The target is an SCP2 domain-containing protein from Actinomycetes, possibly a single domain of it.

Target sequence: MASLEQCRAAAEQLAARLRGDPATDKEPPDPDLIAAARVDRTLSCRLTDLGGFLSARLRDGALENITARAGEPPNPRADIRLAMTGDDLLRLADGSLALAAAMASGRVRVNASFKDLLRLRTLL

Starting minibinder: SLDDEDFEIGAPLSPEAKEIIEEVIKEIKKKGKLTKKELKKIVKKIAKKRAGDKDKKFFLKLYLNFYLVHGDEVEVVDN

Every structure here is computed rather than measured, as is every verdict on whether an edit strengthens, weakens or preserves binding.

Mutant D72->G gives parity in predicted affinity. D72 sits in the binder's third helix and has no lasting contact with the target in the starting model, and neither does the glycine. Removing a charge and putting glycine into a helix can both be costly, but no cost shows here. The starting design remains the current lead.

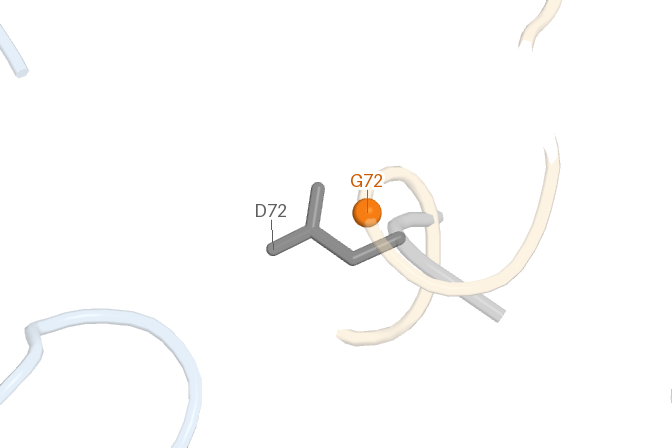
The D72->G site, with no target residue near enough to draw; close-ups show the old side chain in gray, the new one in orange and any target residues in blue. In every panel, a dashed line is a polar contact in that particular model; some don't hold up in repeat predictions, and the text doesn't count them.

Introduced into this binder, D6->E/F59->K is predicted to be a neutral change for binding. Binder D6, in the loop before the first strand, forms salt bridges with target R77 and R81 and rests against A112. Glutamate keeps all of this, which suggests that the long, flexible arginines can accommodate an acid with an extra methylene. Position 59, in the third helix, does not engage the target as either phenylalanine or lysine. Neither edit is kept.

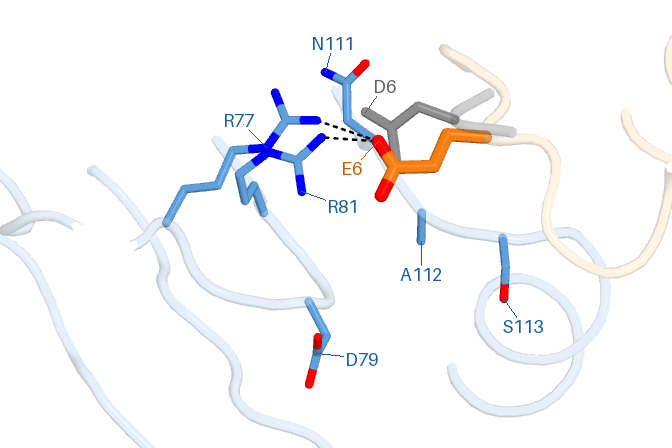
D6->E beside target R77, R81 and A112.

The modelled interface with the target after K40->R is plausibly as stable as before. The edit exchanges one positive side chain for another in the binder's second helix. Neither holds a contact with the target, so arginine's extra hydrogen-bonding capacity finds no partner there. The current lead is unchanged.

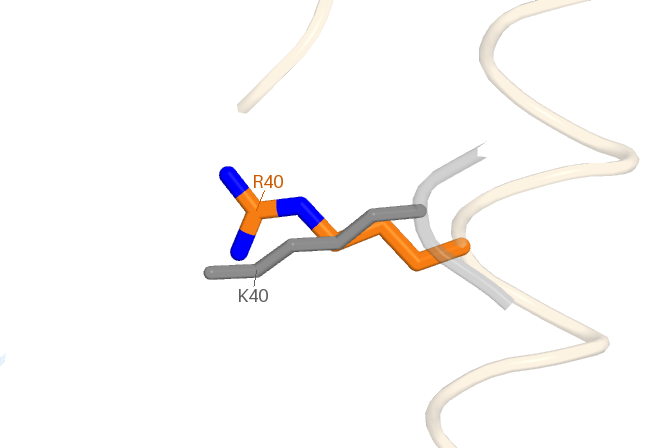
K40->R, with no target residue close enough to be shown.

Predicted binding after L2->V is unchanged, tentatively. Position 2 lies in the binder's N-terminal loop, and neither leucine nor the shorter, branched valine settles against the target. The edit is not taken up.

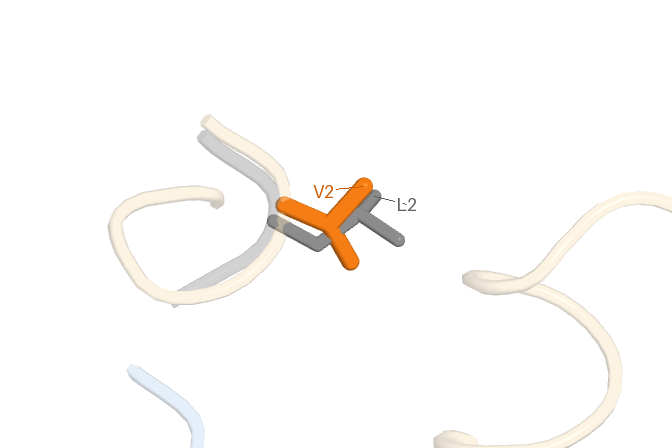
L2->V, with no target residue within drawing range.

Mutant D3->Y/L62->F shows a loss in predicted affinity. Binder D3, in the N-terminal loop, only grazes target S113 and F114. The tyrosine lies against F114 and K115 and makes a backbone-to-backbone hydrogen bond with F114, while binder D72 picks up a salt bridge with target R121. Position 62, in the third helix, has no stable target contact before or after.

These added contacts look favorable and do not explain the loss. The bulkier F62 could be disturbing the binder's own packing, but this mutant alone cannot separate the two edits. The starting design stays the current lead.

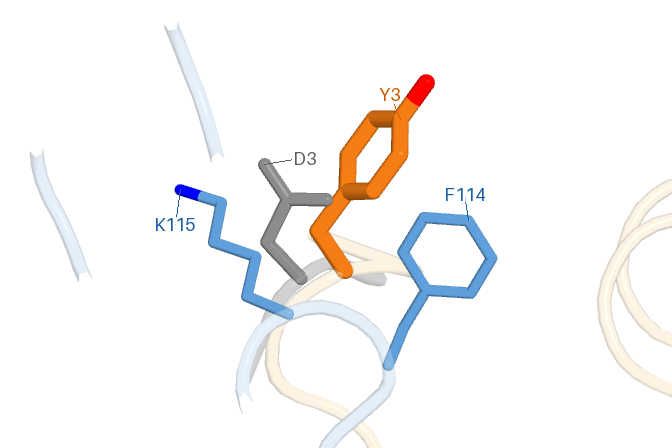
D3->Y beside target F114 and K115, with the old binder laid onto the new pose.

The pair L60->F/Y67->F is a predicted setback for binding. Both positions are on the side of the binder's third helix that faces the target. F60 lies against target F114, as the leucine did. F67 keeps the backbone hydrogen bond to target R121 but loses the tyrosine's packing against that residue, and binder Y63 comes away from F114.

A larger ring at 60 may crowd Y63, or the missing hydroxyl at 67 may change how that ring sits by the arginine. Either would loosen the helix's fit, and both edits are dropped.

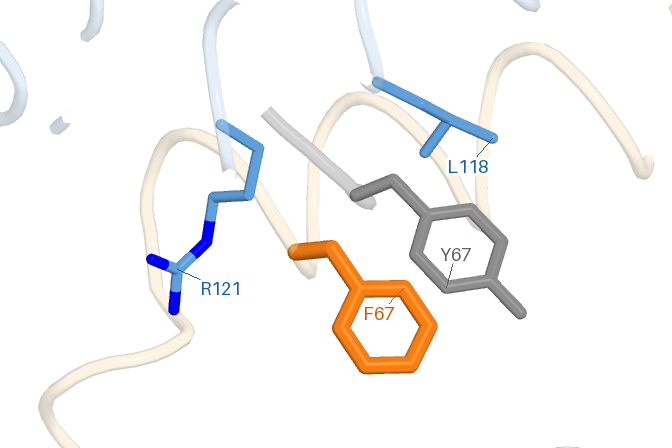
Y67->F next to target L118 and R121.

After E5->T/I9->D, the interface is predicted to be far less stable, and the binder can no longer be placed on the target with confidence. In the current lead, binder E5 is a loop residue that only skims target A112, S113 and F114. Binder I9 does more: it belongs to the first strand, shares backbone hydrogen bonding with target V110 and puts its side chain against L117.

Aspartate there would bring a charge into a hydrophobic patch, and it is also a much poorer strand former than isoleucine. That makes I9->D the likelier cause, although it is not tested alone. The mutant is discarded.

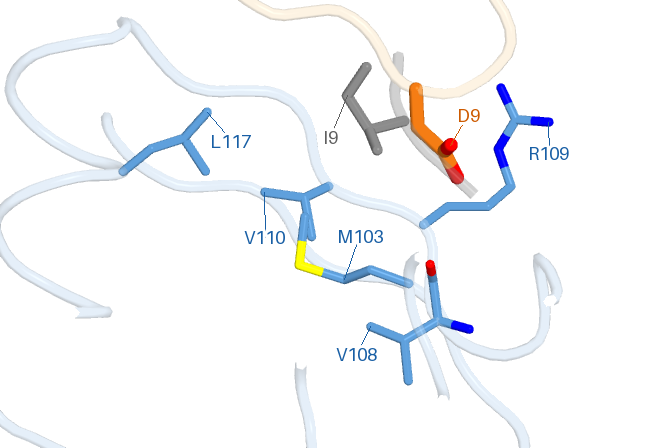
I9->D with target M103, V108, R109, V110 and L117.

Binding to the target after D6->P/K40->R is computed to be about the same. Proline gives up the salt bridges from binder position 6 to target R77 and R81, and only brushes R81 and A112. R40 again stays clear of the target, and elsewhere binder D72 gains a salt bridge with target R121.

The salt bridges at position 6 therefore seem dispensable. Ion pairs open to water often contribute little, though the new pair or a stiffer loop could also be making up for them. The current lead stays as it is.

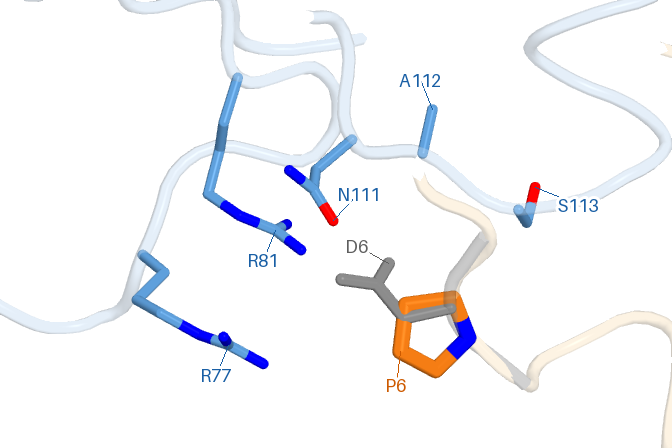
D6->P near target R77, R81 and A112.

Mutant D3->Y/K45->R gives a gain in predicted affinity. Where the aspartate hardly reached the target, binder Y3 packs against F114 and forms a backbone hydrogen bond with it. Position 45, in the second helix, makes no lasting target contact as lysine or arginine. Binder D78 also comes near target D30, a pairing of like charges that is unlikely to help.

The tyrosine is the more plausible source of the gain, since it adds an aromatic partner for F114 and anchors the loop, but a contribution from R45 cannot be excluded. The result also turns suspicion toward L62->F in the earlier mutant that carried Y3. Both edits are kept, and this mutant becomes the current lead.

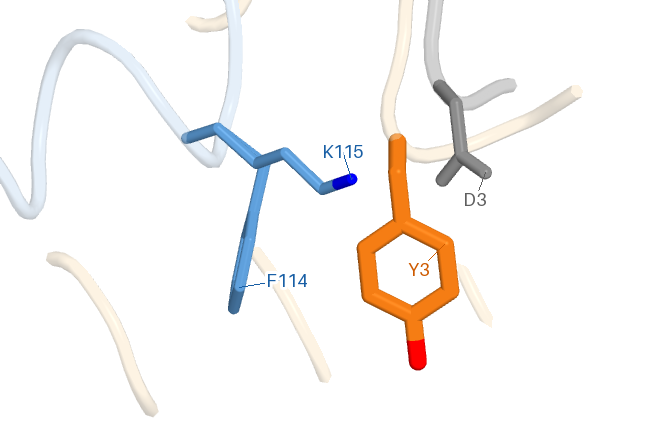
D3->Y against target F114 and K115.

Introduced into the current lead, D6->E is expected to be neutral for binding. Glutamate preserves the salt bridges to target R77 and R81 and adds packing against A112, while neighboring binder E5 gains a backbone hydrogen bond with target F114. These adjustments bring no clear benefit, in keeping with the tolerance this loop position has already shown. D6 is retained.

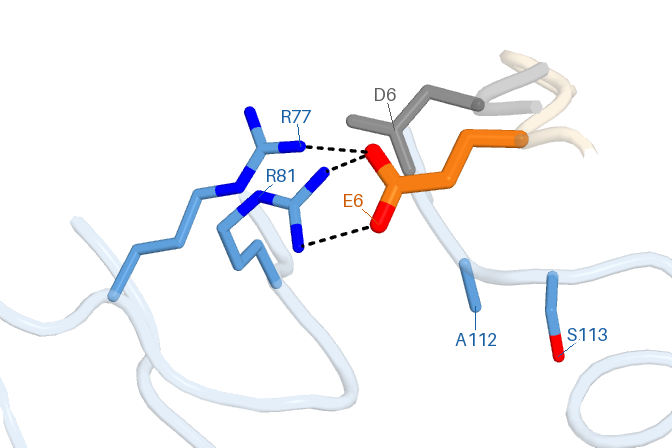
D6->E with target R77, R81, A112 and S113.

The modelled interface after L68->W is plausibly more stable. Leucine at this position in the binder's third helix touches target L117 and R121. Tryptophan keeps those contacts and extends to M103, V110, L120 and L124. It also makes a hydrogen bond to the backbone of L117, and its own backbone bonds to R121. Nearby, binder I9 now packs against target M103 and V110, and binder Y3 reaches target K115.

The target appears to have a hydrophobic pocket here that leucine only partly fills. Indole suits such a site because it offers a broad nonpolar surface along with an NH that can bond to a backbone carbonyl. This single edit is carried forward in the current lead.

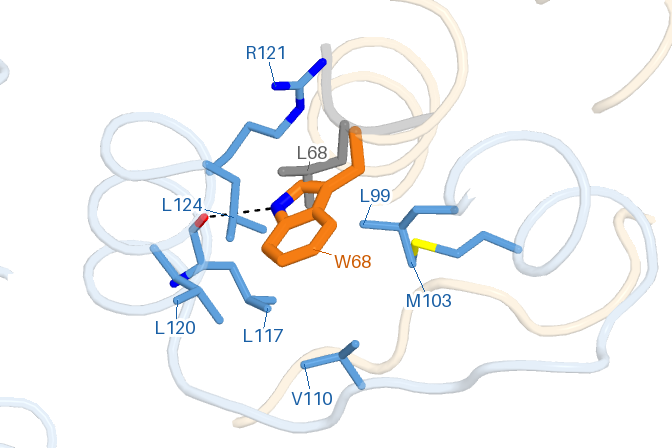
L68->W among target L99, M103, V110, L117, L120, R121 and L124.

Predicted binding after L2->V is improved, tentatively. Neither residue at this N-terminal position has a steady hold on the target, and the only contact change is that binder Y3 stops packing against target K115. The contacts do not account for the gain. The same edit was neutral in the starting design, so any benefit may depend on the edits made since, perhaps the adjacent tyrosine. V2 joins the current lead.

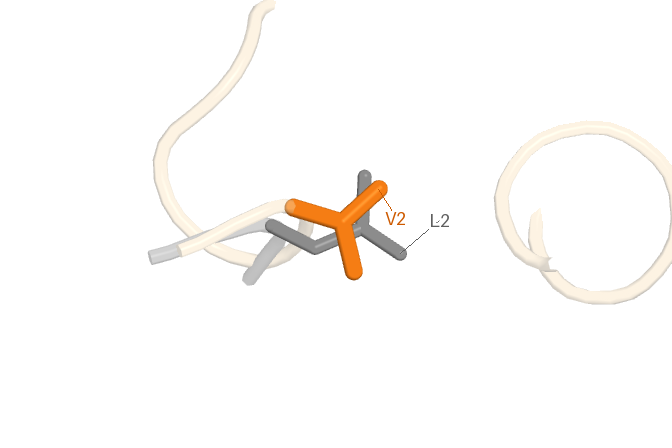
L2->V, with no part of the target near enough to appear.

Mutant Y3->D/E5->M brings a loss in predicted affinity. Returning binder position 3 to aspartate removes the packing and backbone hydrogen bond with target F114. The aspartate instead lies against target K115 and forms a salt bridge with it. M5, like the glutamate it replaces, only grazes target A112, S113 and F114.

The result suggests that an ion pair with K115 is a poor exchange for holding F114. This agrees with the gain seen when Y3 came in, although position 3 is never changed by itself. Neither edit is adopted.

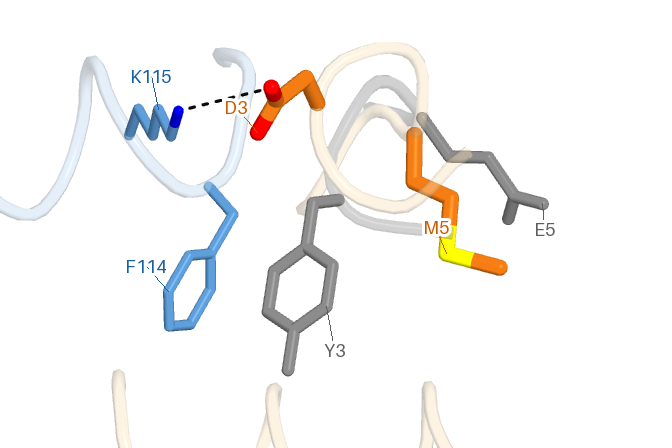
Y3->D/E5->M, shown with target F114 and K115.

Introduced alone, L62->F is a large setback for predicted binding. Neither side chain has a stable contact with the target, so the interface offers no direct explanation. Position 62 does sit in the third helix, among the target-facing L60, Y63 and L64, and a bulky ring may upset how that helix packs within the binder. This mutant shows that the edit can do harm by itself, making it the probable cause of the earlier D3->Y/L62->F loss. The current lead keeps L62.

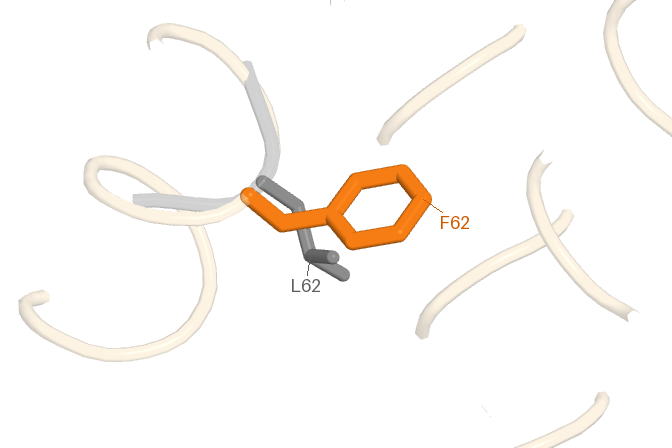
L62->F, with no target residue close enough to draw.

The modelled interface after Y63->M is plausibly less stable. In the current lead, Y63 reaches from the third helix to target F114 and L118, whereas methionine holds neither. Binder Y67 also loses its packing against target R121, and the salt bridge between binder K36 and target D32 disappears.

Methionine is hydrophobic but narrow and flexible. The site seems to need the broad, rigid ring, which may also help to seat Y67 one turn along the helix. Y63 stays.

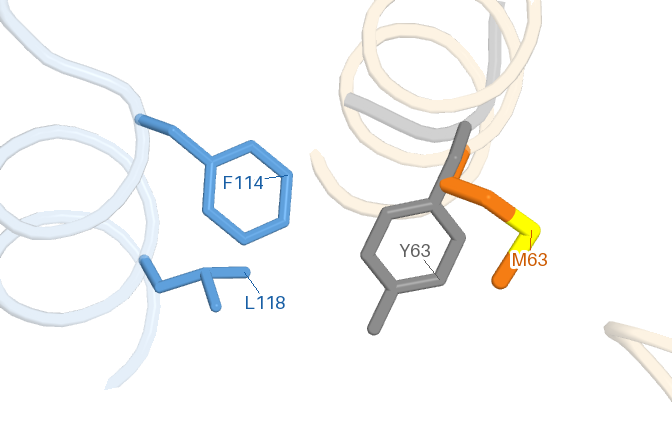
Y63->M beside target F114 and L118.

Predicted binding after I21->L/L62->F is reduced, tentatively. Neither position 21, in the binder's first helix, nor position 62 engages the target before or after. The changes appear elsewhere: binder V69 gains packing against target M103, binder Y63 loses target L118, and binder K36 loses its salt bridge with target D32.

This pattern would fit a small shift in how the binder's helices are presented. The loss is milder than with L62->F alone, so L21 may partly accommodate the ring, but the contacts cannot establish that. Both edits are left out.

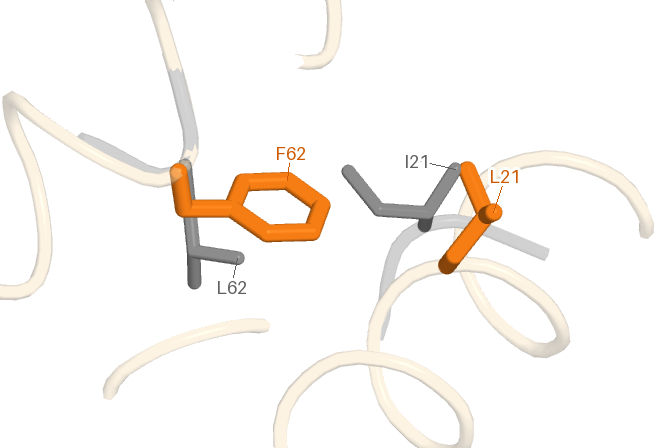
I21->L/L62->F, with no target residue in drawing range.

Mutant K40->R comes out at parity in predicted affinity. Lysine in this second-helix position has no lasting target contact, and arginine only just reaches target F114, apparently too lightly to matter. The current lead keeps K40.

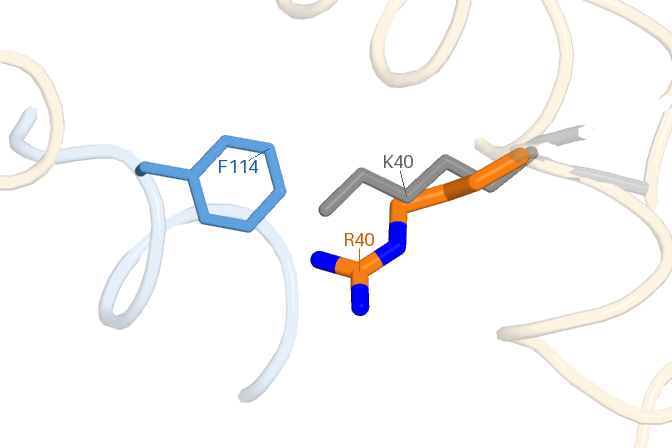
K40->R near target F114.

The best design overall carries L2->V/D3->Y/K45->R/L68->W. It is predicted to bind far better than the starting design, and its interface is modelled with confidence.

Final sequence: SVYDEDFEIGAPLSPEAKEIIEEVIKEIKKKGKLTKKELKKIVKRIAKKRAGDKDKKFFLKLYLNFYWVHGDEVEVVDN

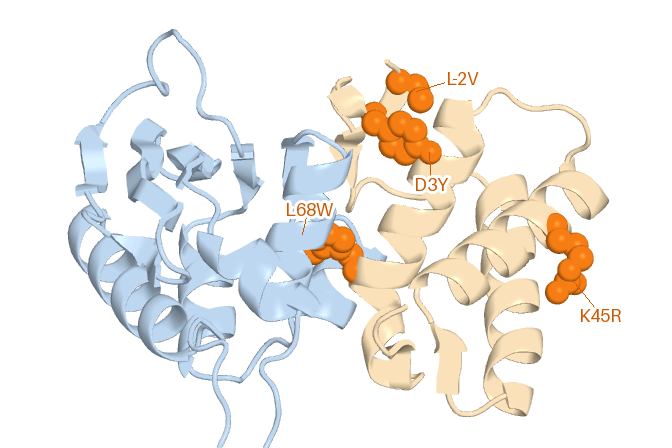
The whole final complex, with the target in pale blue, the binder in pale orange and the side chains that differ from the start as orange spheres.

The predictions favor a binder that pairs a strand with the target's strand and covers the neighboring hydrophobic surface with a helix. On the strand, binder F7 and I9 make backbone hydrogen bonds with target A112 and V110, and E8 bonds to N111. Position 9 appears to need a nonpolar, strand-forming side chain for target M103, V110 and L117. Target F114 is surrounded by binder Y3, F7, L60, Y63 and L64, with an aromatic ring favored at 63 and probably at 3.

On the helix, the best-supported gain is tryptophan at 68, which fits among target M103, V110, L117, L120, R121 and L124. Beside it, binder L64 covers target L117 and L118, Y67 lies against L118 and R121, and V69 meets A104. Salt bridges seem secondary: binder position 6 accepts aspartate, glutamate or proline, and position 40 takes either lysine or arginine. Valine at 2 is favored in the improved binder for reasons the contacts do not show.

The predictions argue against a charge at 9, methionine at 63, phenylalanine at 60 and 67 together, and trading the F114 contact at 3 for a salt bridge. They also favor keeping leucine over phenylalanine at 62, a position that matters even though it makes no steady contact with the target.